The target is pyridoxine 5'-phosphate synthase from Terasakiella pusilla.

Target sequence: MTALSININKIALLRNQRENDVIDLADYAVQALEAGADGITVHPRPDERHVRFDDLSVLAEVIKTYRQKRSVELNVEGYPSEAFLEHVLKIAPDQVTLVPDPPEAKTSEFGWNVAQNAAFLTEVIGRLKAHGCRVSLFLDPDSSQLSPAAEVGADCVELHTGDFAQAYVQGRAQDEVHRYVQVALLARSYGLKVNAGHDLNKSNLKFLTSHIPWLHEVSIGHALIADCLSMGMVNCVRAYKGKMRRSMIQAAKSA

Starting binder sequence: MLKKVNLSPEEVKDIFEMLSLLGGEDISVPDFKGIDVSGFPDHFEKAIRYHVRRTEPEVVREVAEYFRKEGKEELAEVLLEYLEEYLASQ

All structures here are predictions, and each effect reflects a computed score for the interface that no experiment has confirmed.

The first mutant is F32Y+H43Y. The binder's F32 lies in a loop and rests on target L185. Its H43, in helix 2, sits against target L186 and Y190 and hydrogen-bonds to S189 and the L186 backbone. The mutant is inferior by the score to the starting design, and no reliable bound arrangement emerges. Either the added hydroxyl at 32 or the larger ring at 43 could be responsible.

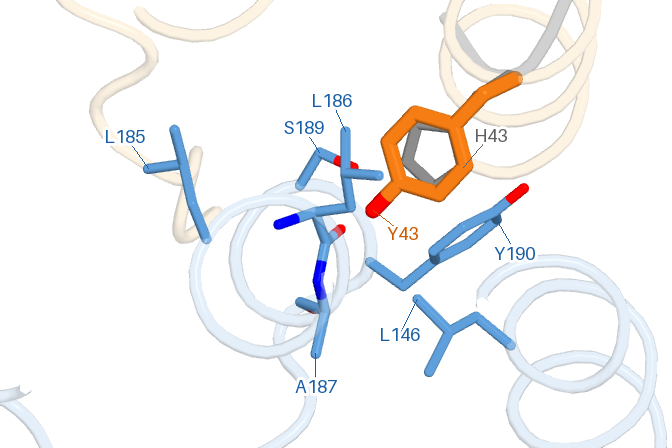
H43Y overlaid on the earlier pose near target L186, S189 and Y190, with the old side chain gray, the new one orange and target residues blue. The close-ups each come from a single predicted structure, whose polar contacts are dashed; some don't hold up in repeat predictions, and the text doesn't count them.

H43Y is next made alone, replacing the histidine that links target L186 and S189. The change is predicted to be deleterious, and the binder again has no dependable placement. Tyrosine is longer than histidine and lacks its ring nitrogens, so it probably cannot make the same hydrogen bonds. This change suffices for a loss, which leaves the effect of F32Y unknown.

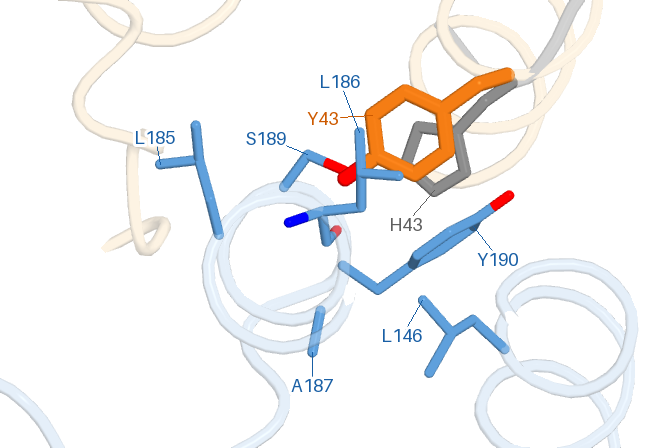
H43Y overlaid on the earlier pose, with target L146, L186, S189 and Y190.

F40T changes a phenylalanine in binder helix 2 that lies against target Q182 and L186. By the model, the mutant is less likely to bind, and its position on the target is uncertain. A short, partly polar threonine presumably cannot cover the leucine as a broad aromatic ring does.

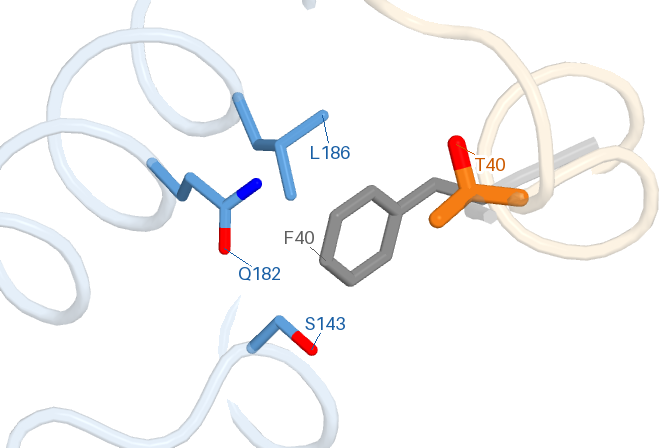
F40T overlaid on the earlier pose, with target S143, Q182 and L186.

In D36E+H43Y+A47V, the H43 change is joined by two others. The binder's loop residue D36 hydrogen-bonds through its backbone to target Q182, and A47 in helix 2 fits against target S189 and Y190. The combination is predicted to be damaging and yields no trustworthy complex. Because H43Y is unfavorable alone, little can be inferred about its companions, except that they do not rescue it.

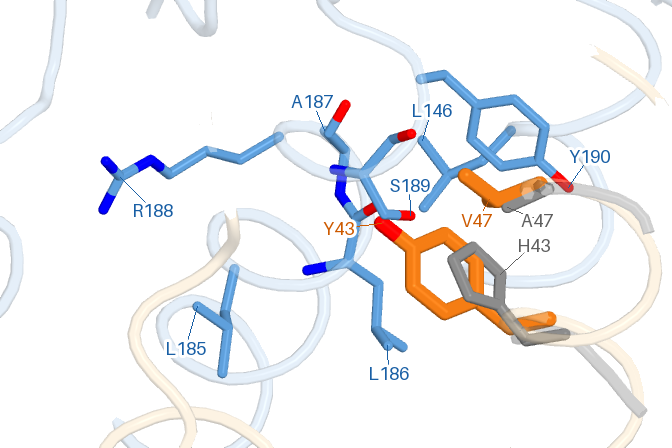
H43Y and A47V overlaid on the earlier pose, with target L186, S189 and Y190.

Further along binder helix 2, H51W replaces a histidine that hydrogen-bonds to the backbone of target S189 and leans on Y190. The score rates this mutant inferior, and the model cannot place it with confidence. Tryptophan also has a ring NH, but its greater bulk may keep that donor from reaching the same backbone group.

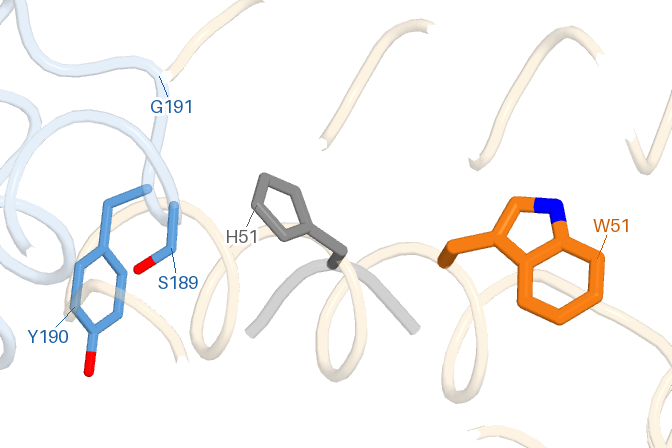
H51W overlaid on the earlier pose, with target S189, Y190 and G191.

K46I alters a helix 2 lysine of the binder that only grazes target S147 and Y190. The prediction is that the change is deleterious, with no well-defined binding mode. Such light contacts hardly explain the loss, although a flexible, charged residue may suit this edge of the interface better than a branched hydrophobic one.

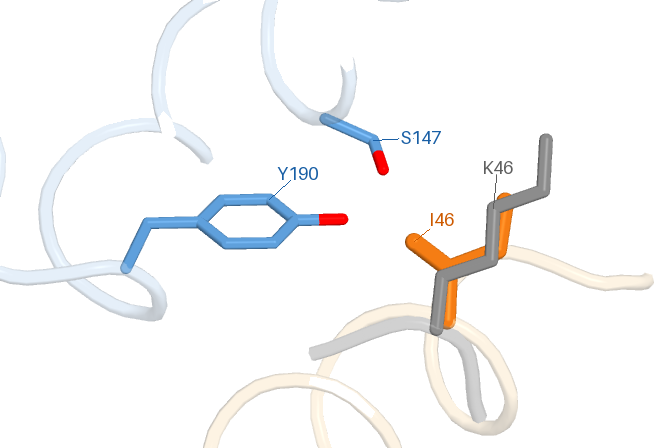
K46I overlaid on the earlier pose, with target S147 and Y190.

With F44K, a phenylalanine in binder helix 2 that lightly brushes target L186 and S189 becomes a lysine. This mutant is less likely to bind, by the model, and its docking is unresolved. The ring may support the binder's own core, and a charge would be a poor neighbor for the target's leucine. The starting design remains the running best.

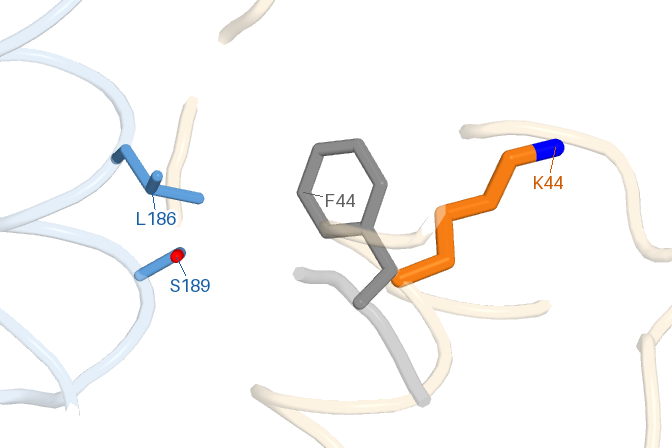
F44K, shown with target L186 and S189.

F16L+S28E combines a change in binder helix 1, where F16 rests on target S189, with one in a loop, where S28 is in marginal contact with target R188 and S189. The mutant is superior by the score, and both changes are carried forward. L16 keeps the contact with S189, while E28 forms a salt bridge with R188. The binder's K46 now also lies against target Y190, and the H43 backbone hydrogen-bonds to that tyrosine. The new charge pair is a plausible contributor, but neither change is tested alone.

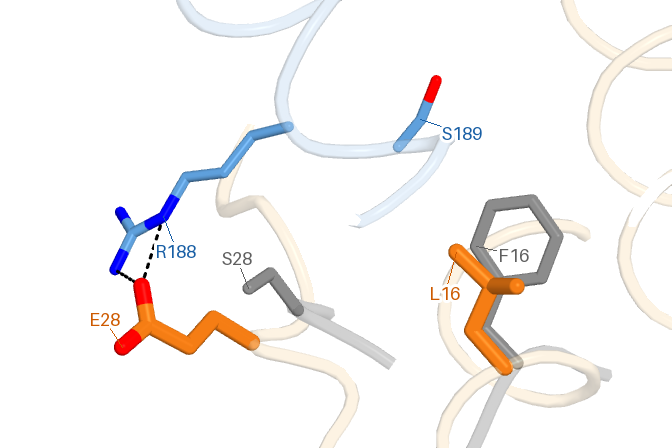
S28E and F16L, shown with target R188 and S189.

L16Y+A47S then changes two binder residues that touch target S189, of which A47 also touches Y190. Relative to the new running best, the pair is predicted to be damaging, and no credible pose is found. Each change introduces a hydroxyl at a nonpolar position, which could be costly if it is buried without a partner. Their separate effects are unknown.

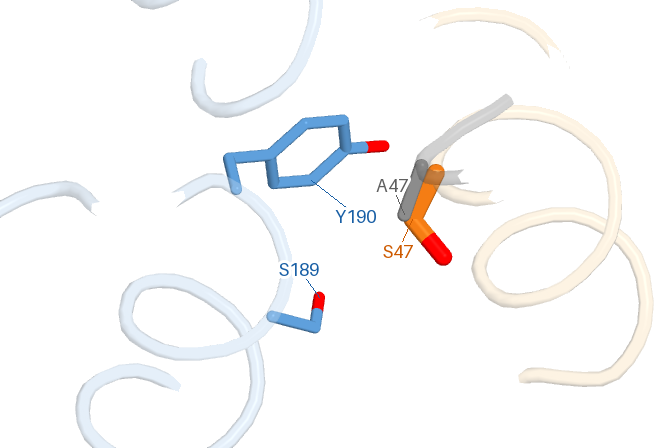
A47S, shown with target S189 and Y190.

H43W returns to the binder histidine, which now nestles among target L146, L186 and Y190 and hydrogen-bonds to S189, Y190 and the L186 backbone. The model finds this mutant far less likely to bind and cannot settle its orientation. Both larger aromatic residues have now fared worse here, suggesting a confined site that suits histidine's small, polar ring.

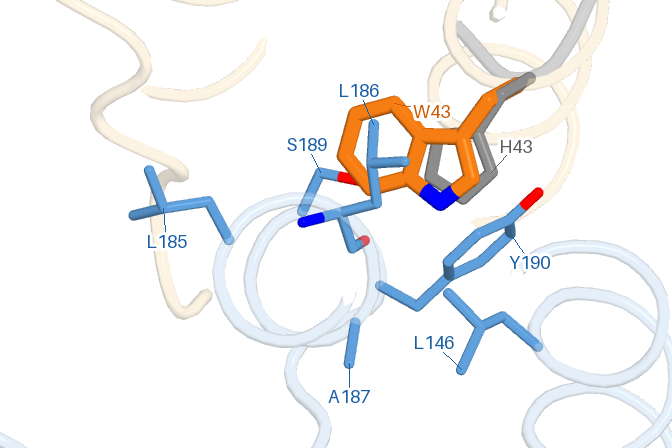
H43W overlaid on the earlier pose, with target L146, L186, S189 and Y190.

D31Y replaces an aspartate in the binder's loop that just reaches target L185. The change is predicted to be strongly deleterious, leaving no reliable complex to inspect. So faint a contact does not account for the result. The aspartate may instead help to shape the loop or keep this stretch facing the solvent.

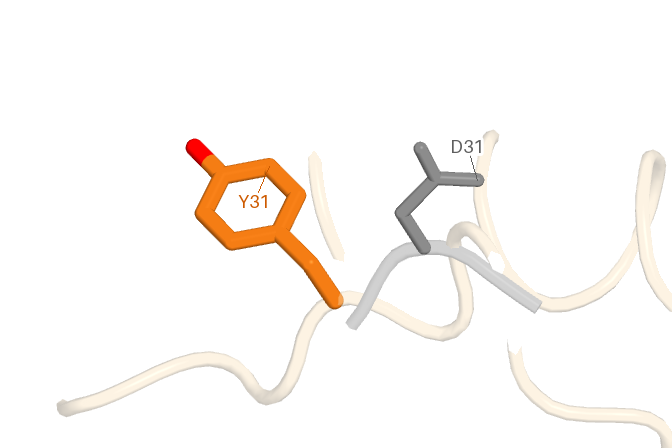
D31Y overlaid on the earlier pose, with no target residue near enough to be drawn.

In the same binder loop, I27M changes an isoleucine that has no consistent contact with the target. It is predicted to be advantageous and enters the running best. M27 lies against target S189 and G191, while the binder's K46 loses its packing on Y190. Methionine is longer and more flexible than isoleucine, which probably lets it reach the surface left open by the glycine where the target helix gives way to a loop.

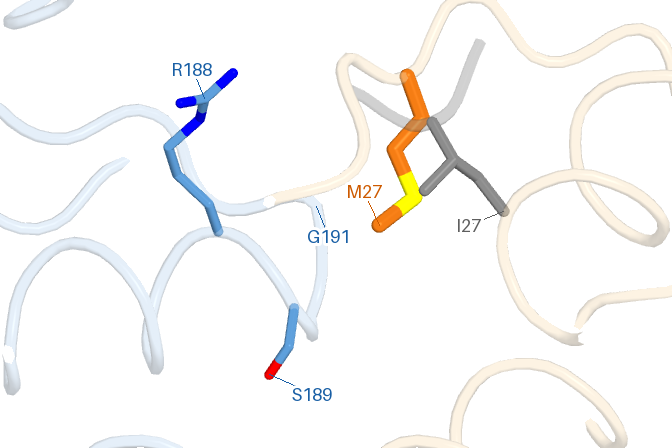
I27M, shown with target R188, S189 and G191.

I35R places an arginine where a loop isoleucine of the binder covers target L185. By the score the mutant is greatly inferior, and its bound position is indeterminate. The likely cost is the exchange of a hydrophobic contact for a charged group that is hard to bury against leucine.

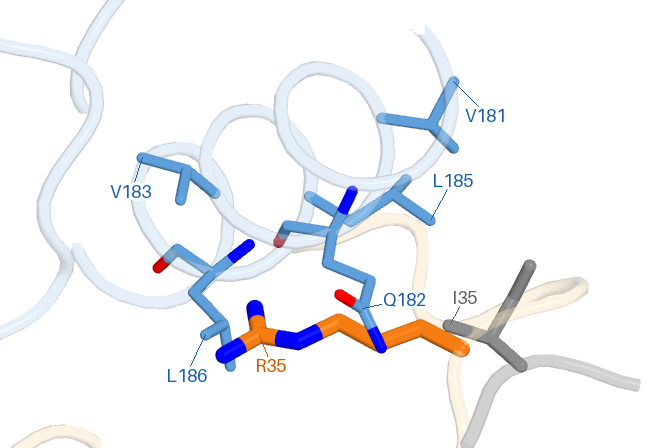
I35R overlaid on the earlier pose, with target Q182, L185 and L186.

L16F+E25T+P41I restores the binder's original phenylalanine at a position touching target S189. It also changes E25 in the loop and P41 in helix 2, neither of which regularly meets the target. The mutant is more likely to bind, by the model, and all three changes are retained. F16 still rests on S189, and T25 and I41 make no lasting target contacts.

Elsewhere, the binder's E28 adds packing on target R188, the D36 backbone hydrogen-bonds to H178, and H43 hydrogen-bonds to S143. Binder M27 comes away from S189, as does P30 from R188 and S189. These shifts suggest a resettling of the binder that cannot be assigned to any one change. They also show that leucine at 16 is not required for a favorable prediction.

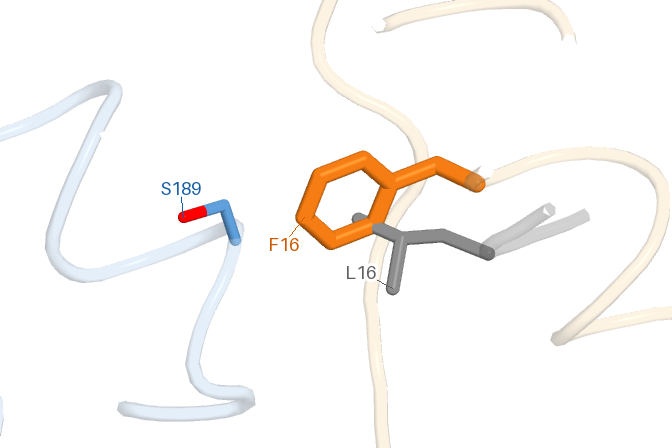
L16F, shown with target S189.

D31F+D36S+K46I removes three charges from the binder. D31 is only just in touch with target L185, as is K46 with S147 and Y190, while the D36 backbone hydrogen-bonds to target H178 and Q182. The set is predicted to be severely damaging, and no convincing pose remains. K46I and an aromatic residue at 31 have each been unfavorable alone, so the loss need not involve D36S.

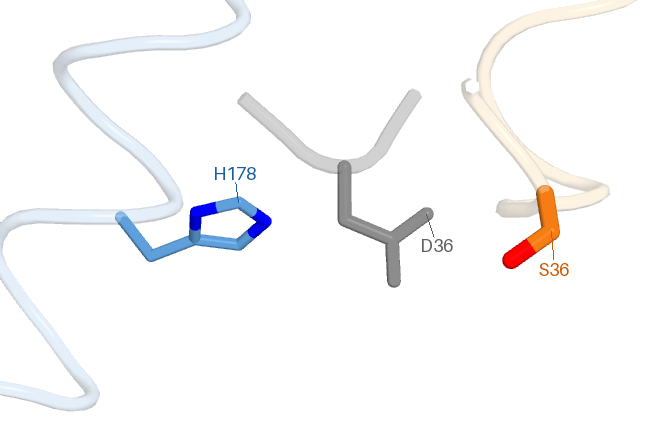
D36S overlaid on the earlier pose, with target H178.

K3R+E28N pairs a change near the binder's N-terminus, where K3 has no persistent target contact, with replacement of the glutamate that packs against target R188 and forms a salt bridge with it. The result is predicted to be neutral, and the running best is unchanged. R3 stays clear of the target, and N28 hydrogen-bonds to R188 through its backbone. The binder's F16 gains contacts with target L185 and R188, and L19 with S189, while P30 leaves L185, F40 leaves S143 and D36 loses its bond to H178. The salt bridge thus appears dispensable, perhaps because other contacts compensate.

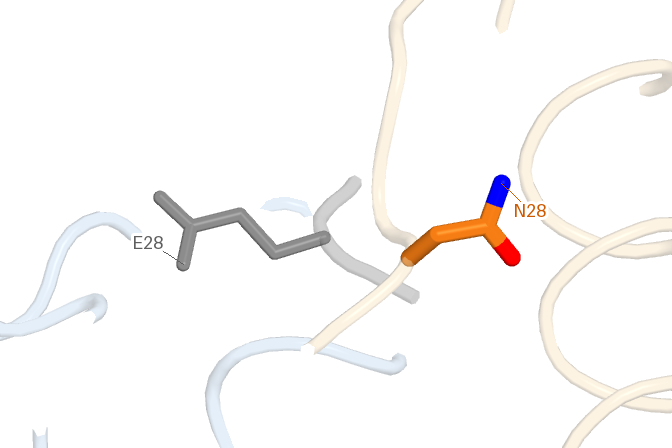
E28N with the earlier binder overlaid on the new pose, and no target residue near enough to be drawn.

D36N swaps a carboxylate for an amide at the binder loop position whose backbone hydrogen-bonds to target H178 and Q182. This change is predicted to be beneficial and is kept. N36 itself makes no steady contact with the target. The binder's M27 and P30 regain target S189 and R188 respectively, F32 moves from L185 to S189, and E28 loses both its packing and its salt bridge with R188. The contacts offer no direct explanation for the gain, though removing the charge may let the loop settle more favorably.

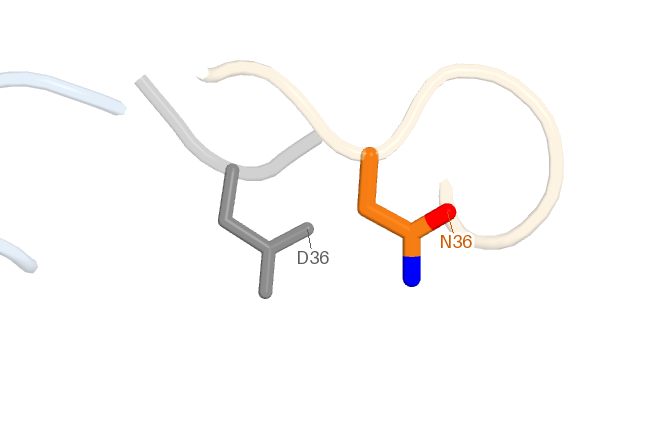
D36N with the earlier binder overlaid on the new pose, and no target residue near enough to be drawn.

The best design overall therefore differs from the start by E25T+I27M+S28E+D36N+P41I, with F16 restored. It is far superior to the starting design by the score, and its interface is predicted with confidence.

Final binder sequence: MLKKVNLSPEEVKDIFEMLSLLGGTDMEVPDFKGINVSGFIDHFEKAIRYHVRRTEPEVVREVAEYFRKEGKEELAEVLLEYLEEYLASQ

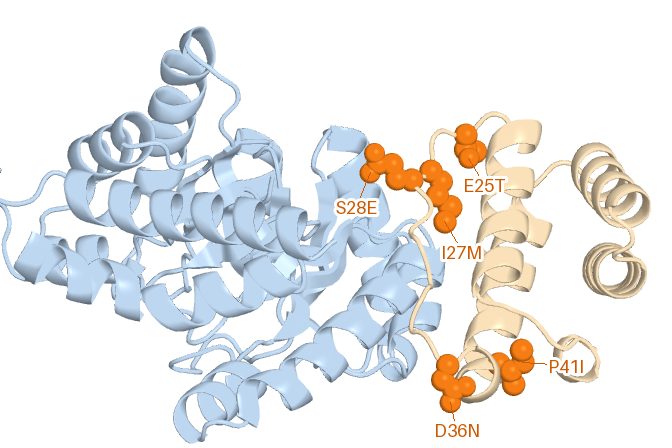
The whole final complex, with the target pale blue, the binder pale orange and the side chains that differ from the start as orange spheres.

The predictions favor a binder that covers the target's helical patch of L185, L186, S189 and Y190 with nonpolar side chains and a few well-placed hydrogen bonds. On binder helix 2, they favor histidine at 43, bonded to target S189 and the L186 backbone, histidine at 51, bonded to the S189 backbone, and phenylalanines at 40 and 44 over L186. The small A47 sits against target Y190, although it is never changed alone. Binder Y50 covers target A150, E151 and Y190, and R53 and R54 form salt bridges with E151, but these three positions are untested.

In the binder's loop, the predictions favor a flexible methionine at 27 against target S189 and G191, a hydrophobic residue at 35 against L185, and asparagine over aspartate at 36. Binder P30, F32 and helix 1 residue F16 complete the cover of target L185, R188 and S189, and a salt bridge to R188 appears optional. The changes to avoid, by the model, are larger rings at binder positions 43 and 51, a small polar residue at 40, positive charges at 35 and 44, and replacement of the peripheral charges of D31 and K46 with aromatic or branched hydrophobic side chains.